The target is the nuclease of a putative toxin-antitoxin system from Salinibacter ruber.

Target sequence: MPVFLVDENLPHQLVQRAREHGHEARWVRDLMPGASDRKILSELLRSGEHLVTRDKRFANTVFARIGMEEALSGVVLIREERMRQIRAVWRRYVGREEYPDQSLVVLESQQTRIRRFPSDEDND

Starting minibinder sequence: DAARERLRRALRAIRRDPEAKAAFFAKLDEFIKNPKKPVSFSFRGVTVVLKAAKDAKDDDDFEFYVQ

Folding the sequences together gives this model.
Amino acid sequence: MPVFLVDENLPHQLVQRAREHGHEARWVRDLMPGASDRKILSELLRSGEHLVTRDKRFANTVFARIGMEEALSGVVLIREERMRQIRAVWRRYVGREEYPDQSLVVLESQQTRIRRFPSDEDND
Amino acid sequence: DAARERLRRALRAIRRDPEAKAAFFAKLDEFIKNPKKPVSFSFRGVTVVLKAAKDAKDDDDFEFYVQ
């Protein structure tokens, strides 16, 4: 059951929705207001939390770093811009029974894409 | 798949050398800033290349391979 760290560019409501599904979740603004990307990355590597962000470049950076560090963390990239779609794709995701580590999960209205980091245990 | 196994071994070797890992992350940062240009990183005679995935919609995906 992952803990989510929701980036400042996403609404706090996502935290509450995750909590309603039994997840622990934190909002970056509450925990580390104004934190740099580097500080957020350090926290993810320390805590094993899963980042939730709309920033494509940051998501890719975190994905590669958690993979190379072999952290049991993950990244969720929301590709929607309108609040209704953001909430819908998030609700769909937090209702899952299983969540991938060392992966980039891309949430879009029509699909959820999962890209796994190449690792010793990669079996595809 | 021999190619995937070579990739995994190369990444593991880089990961276990702190200076190589730091240099690899610098190359990764360079690639992320300009994903249309592949970058490469060589370590102990093995070259790992980062490039955009063929099926990527945008610059969302990239792939690693051993040259």

All structures and outcomes here are computed predictions, not experimental measurements.

## Step 1: F25→Y

F25, in the binder's second helix, rests against target R65 and M68. Does the F25→Y variant hold the target more tightly?

Prediction: Seemingly yes, and it becomes the running best. Tyrosine keeps that packing and adds a hydrogen bond to target E69, so its hydroxyl is the likely source of the gain.

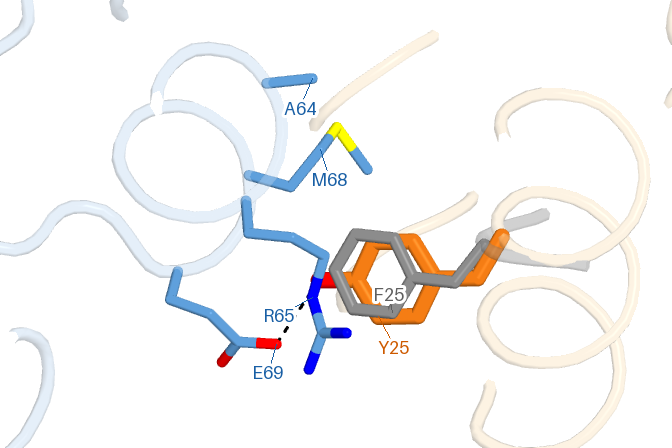
F25→Y beside target R65, M68 and E69, with the old side chain gray, the new one orange and target residues blue. Here and below, any dashes link polar atoms that lie close in one sampled model; the text follows the consensus of the predictions, so the two can differ.

## Step 2: L28→T

In the same helix, binder L28 lies against target A64. Might L28→T make this a weaker binder?

Prediction: Yes, far weaker, and the running best stands. No reliable bound structure emerges. In this setting, the smaller, more polar threonine may be a poor replacement for leucine's hydrophobic bulk.

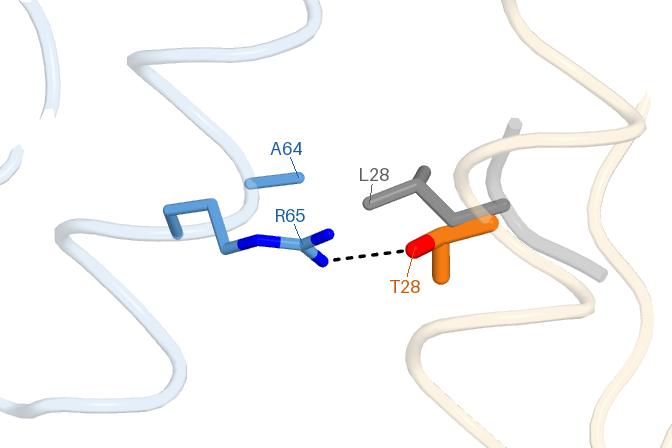
L28→T near target A64 and R65.

## Step 3: F62→W

F62, in the binder's third strand, touches target N60 and makes a backbone hydrogen bond to target R115. Is F62→W favourable for binding?

Prediction: About neutral, so it is not kept. Tryptophan adds a hydrogen bond to target N60 and packing against target F63 and R115. Binder D61 loses contact with R115, which may offset those gains.

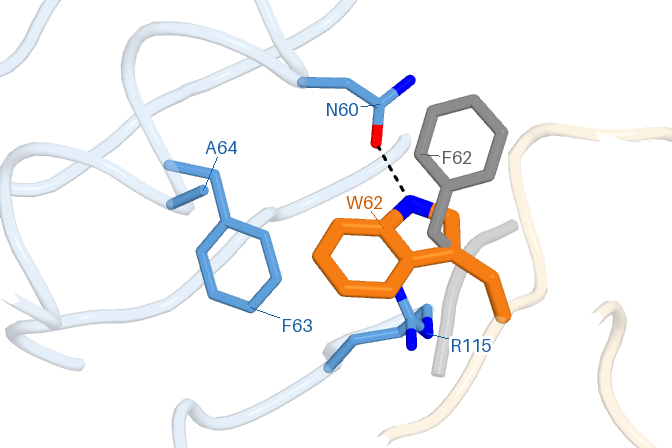
F62→W among target N60, F63 and R115.

## Step 4: K33→A

K33, in the binder's second helix, only grazes target R57. Does K33→A help or harm binding?

Prediction: Neither, really, and the running best is unchanged. A33 makes a backbone hydrogen bond to target R57, while binder D61 slips off target R115. The lysine side chain probably contributes little.

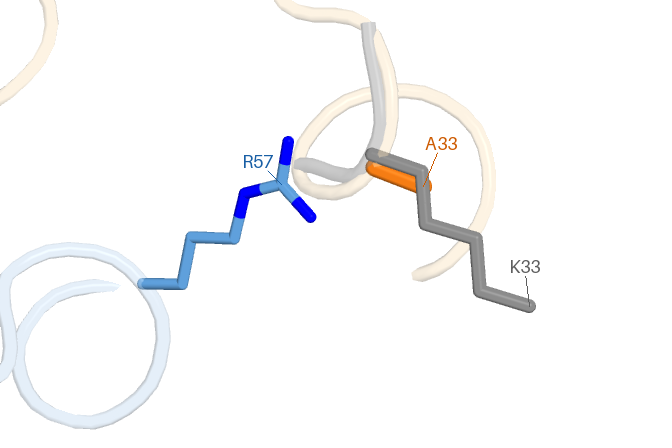
K33→A next to target R57.

## Step 5: L11→M, D59→L, D61→Q

L11, in the binder's first helix, sits against target M68, F117 and P118. In a binder loop, D59 and D61 form salt bridges with target K56 and R113, respectively. With these substitutions, does binding drop?

Prediction: Yes, it drops, and the set is discarded. M11 misses target P118, L59 meets target N60, and Q61 retains only packing against target R115. The lost salt bridges may matter, although binder D58 now pairs with target K56.

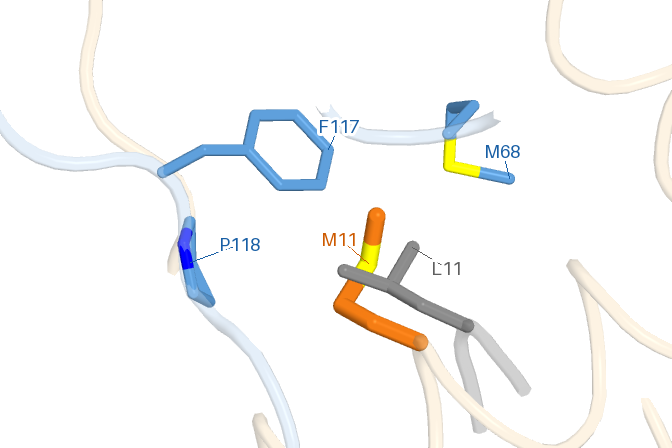
L11→M against target M68, F117 and P118.

## Step 6: R8→Y, L28→S, E63→R

On the binder, first-helix R8 hydrogen-bonds to the backbone of target S119, L28 touches target A64, and third-strand E63 brushes target R115. Any binding penalty from replacing them together?

Prediction: Yes, a penalty, so the running best stays. The binder shifts: Y8 reaches target N60, F63 and P118, R63 pairs with target D37, and S28 has no lasting contact. Binder D61 loses target R113 and R115, suggesting that the new placement sacrifices useful interactions.

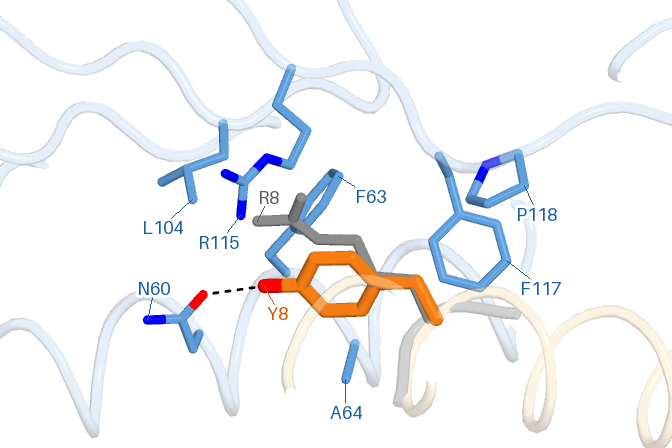
R8→Y near target N60, F63 and P118, with the old binder overlaid on the new pose.

## Step 7: L11→M, I14→V, R15→L

In the binder's first helix, L11 and R15 press against target M68, which I14 just reaches. R15 also forms a salt bridge with target E70. Does this variant grip more tightly?

Prediction: Seemingly not; its grip loosens greatly, and it is set aside. The binder cannot be placed with confidence. Losing the charge pair while disturbing the packing around target M68 is a plausible cause.

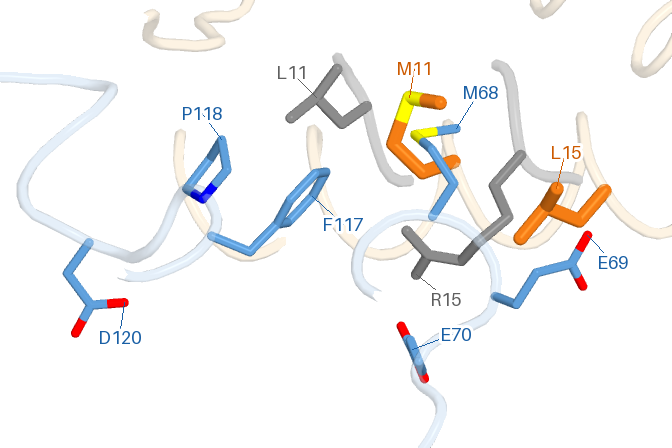
R15→L and L11→M near target M68, E70 and F117.

## Step 8: L11→F, L28→T, D61→E

Binder L11 contacts target M68, F117 and P118, L28 meets target A64, and D61 pairs with target R113 while touching R115. Might these substitutions weaken binding?

Prediction: Not weaker; stronger, in fact, and all join the running best. F11 keeps leucine's partners, T28 adds a hydrogen bond to target R65, and E61 forms salt bridges with target R113 and R115. The aromatic ring may fill the hydrophobic patch better, and glutamate reaches farther than aspartate, but neither is tested alone. L28→T, so costly in step 2, evidently depends on its context.

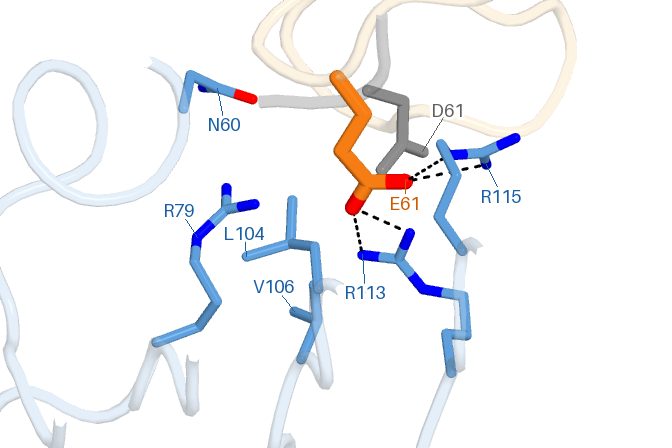
D61→E near target R79, R113 and R115.

## Step 9: K21→V, A53→Y, K57→Y

K21, in the binder's second helix, touches target M68 and forms a salt bridge with target E69. Binder loop residues A53 and K57 skim target R115 and E108, respectively. Is this combination favourable for binding?

Prediction: No, highly unfavourable, and it is dropped. No dependable complex is found. Valine cannot make the salt bridge, and the tyrosines may crowd the loop, but their effects cannot be separated.

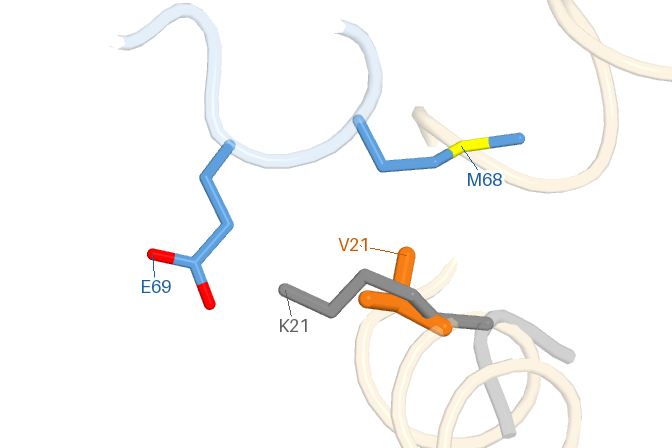
K21→V beside target M68 and E69.

## Step 10: L50→I, D59→P, F64→W

F64, in the binder's third strand, lies against target F117 and P118. Binder L50, in the second strand, and loop residue D59 have no persistent target contact at this stage. Do these substitutions help or harm binding?

Prediction: They help, giving a new running best. W64 extends its reach to target F63 and A64, while I50 and P59 stay off the target. Binder F62 regains its backbone hydrogen bond to target R115, and binder T28 loses its contacts. The broader ring is a likely contributor, though the others could act indirectly, for instance by stiffening the loop.

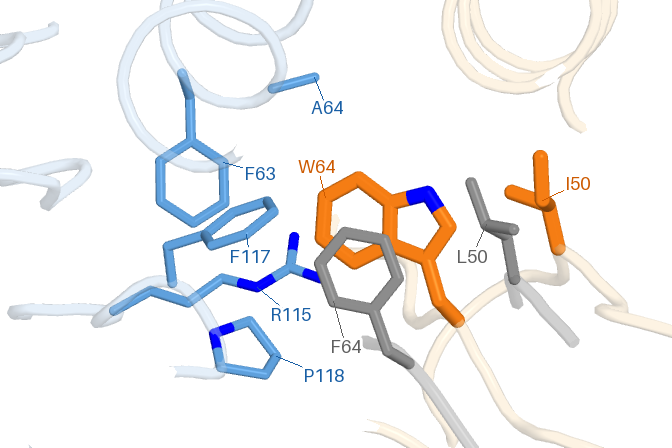
F64→W and L50→I with target F63, A64, F117 and P118.

## Step 11: R8→Y, F24→L, Y25→E

Binder R8 touches target S119, and second-helix F24 covers target M68 and F117. Binder Y25 lies along target R65 and M68 and hydrogen-bonds to E69. Does binding drop in this variant?

Prediction: Yes, it drops, and the running best holds. Y8 adds contact with target D120, but L24 hardly reaches target M68. E25 pairs with target R65 yet sits near the negative charge of target E69. Thinner packing and repulsion probably outweigh the gains.

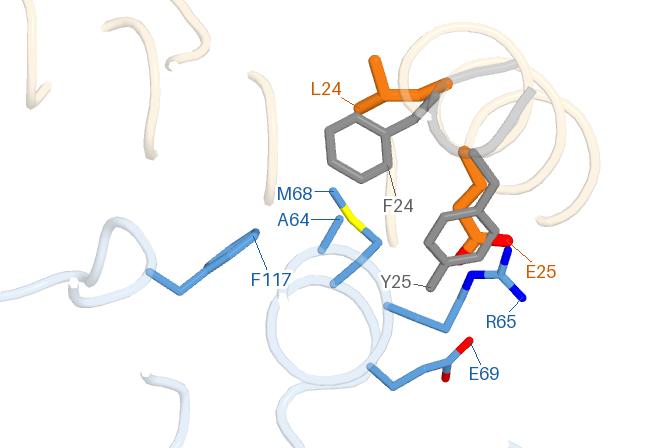
Y25→E and F24→L near target R65, M68, E69 and F117.

## Step 12: F11→S, D60→L, E61→D

Binder F11 covers target M68, F117 and P118. In the binder loop, D60 pairs with target K56 and R79, and E61 with target R113. Any binding penalty from these substitutions?

Prediction: Yes, a penalty, and none is kept. S11 makes only glancing contact, and L60 trades salt bridges for packing against target K56 and R57. D61 pairs with target R113 and R115, so the lost ring at 11 and lost charge at 60 are the likelier causes.

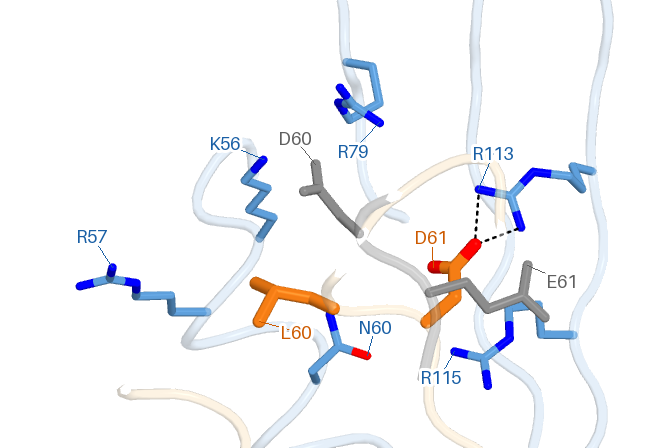
D60→L and E61→D among target K56, R79, R113 and R115.

## Step 13: R15→S

Binder R15 lies across target M68, hydrogen-bonds to its backbone and forms a salt bridge with target E70. Does the R15→S variant hold on more tightly?

Prediction: Seemingly not; its grip loosens, and R15 stays. Serine scarcely reaches either partner, and binder D60 loses its salt bridge with target K56. This isolated substitution suggests that arginine's length and charge suit the site.

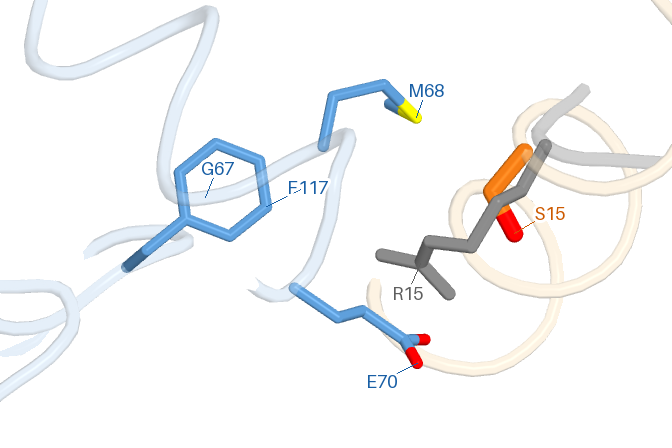
R15→S beside target G67, M68 and E70.

## Step 14: D1→S

D1, at the binder's N-terminus, has no stable contact with the target. Might D1→S make a weaker binder?

Prediction: Not weaker, just about equivalent, and it is not adopted. Serine also stays clear of the target, which probably explains the result.

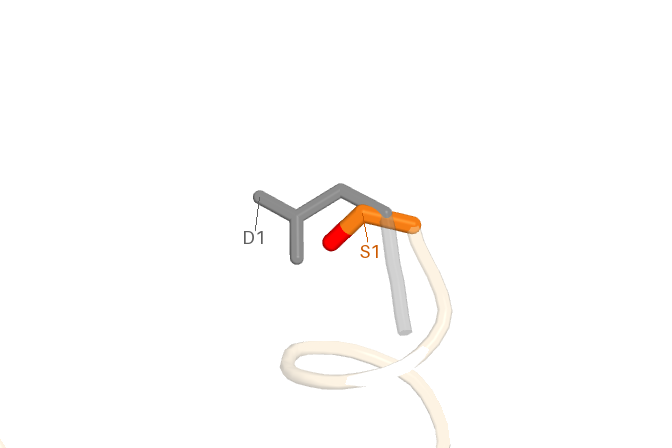
D1→S, with no target residue close enough to draw.

## Step 15: Y25→K, D60→Y, W64→I

Binder Y25 hydrogen-bonds to target E69, D60 pairs with target K56 and R79, and W64 spans target F63, A64, F117 and P118. Is replacing them favourable for binding?

Prediction: No, strongly unfavourable, so the running best remains. There is no trustworthy bound arrangement to inspect. Removing aromatic packing and an acidic partner together may undermine several parts of the interface.

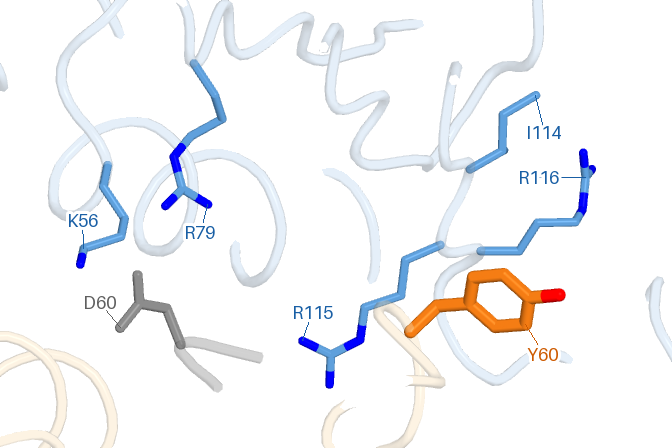
D60→Y near target K56, R79 and R115, with the variant overlaid on the earlier design's pose.

## Step 16: R15→L, Y25→F, K33→E

Binder R15 pairs with target E70, Y25 hydrogen-bonds to target E69, and K33 grazes target R57. Does this set help or harm binding?

Prediction: It harms binding severely and is discarded. The binder's placement becomes uncertain. Leucine and phenylalanine cannot make those polar interactions with the target's glutamates, a possible cause that agrees with steps 1 and 13.

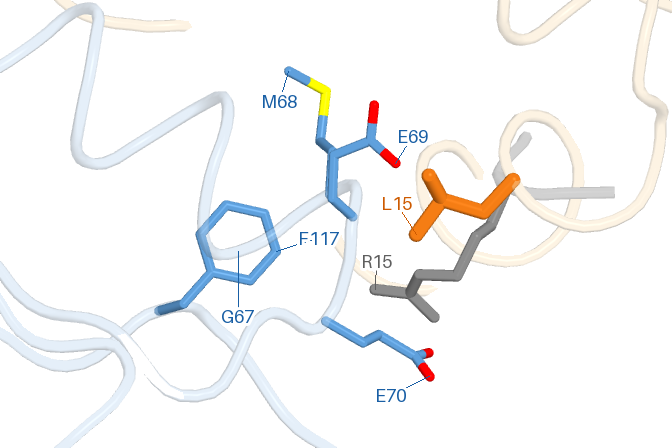
R15→L near target M68, E69 and E70.

## Step 17: R4→K, R12→Y, K33→L

In the binder's first helix, R4 has no regular target partner and R12 forms a salt bridge with target D120. Binder K33 brushes target R57. Does binding drop with these substitutions?

Prediction: No, it holds about steady, and the running best is retained. Y12 rests against target D120 and L33 against target R57, while binder E61 loses its packing with target R115. The new packing may compensate for the lost salt bridge.

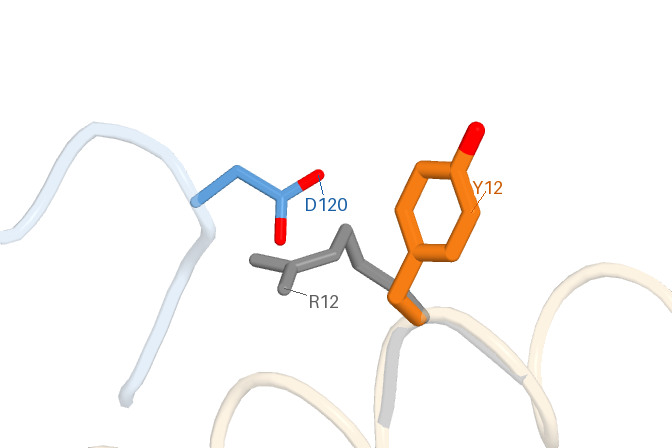
R12→Y beside target D120.

## What this target wants

The overall best is the design from step 10, predicted to bind far better than the start. It carries L11→F, F25→Y, L28→T, L50→I, D59→P, D61→E and F64→W.

Final sequence: DAARERLRRAFRAIRRDPEAKAAFYAKTDEFIKNPKKPVSFSFRGVTVVIKAAKDAKDPDEFEWYVQ

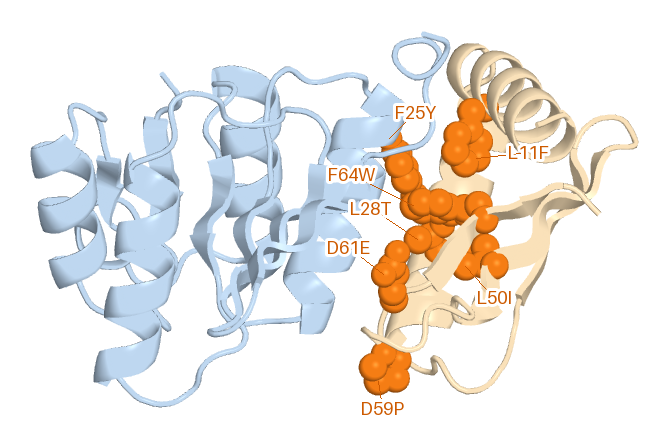
The whole final complex, with the target pale blue, the binder pale orange and side chains that differ from the start as orange spheres.

The predictions favor large hydrophobic side chains over the target patch formed by F63, A64, M68, F117 and P118. Binder F11, F24 and W64 supply them, supported by L7 and I14, although the evidence for those rings comes from combined substitutions.

Around that patch, they favor polar partners matched to the target's charges. Binder Y25, with its hydroxyl toward target E69, and R15, reaching target E70, have the clearest support because each is tested alone. Binder K21 also pairs with target E69. Acidic binder residues at 58, 60 and 61 complement the target's basic K56, R79, R113 and R115.

The predictions argue against shrinking the central rings, removing the charges at binder positions 15, 21 and 60, or placing an acid beside target E69. Binder position 28 calls for care, since threonine's effect depends on the accompanying substitutions. The changes tried at binder positions 1, 4, 12, 33 and 62 make little difference, so extra contacts alone do not ensure stronger predicted binding.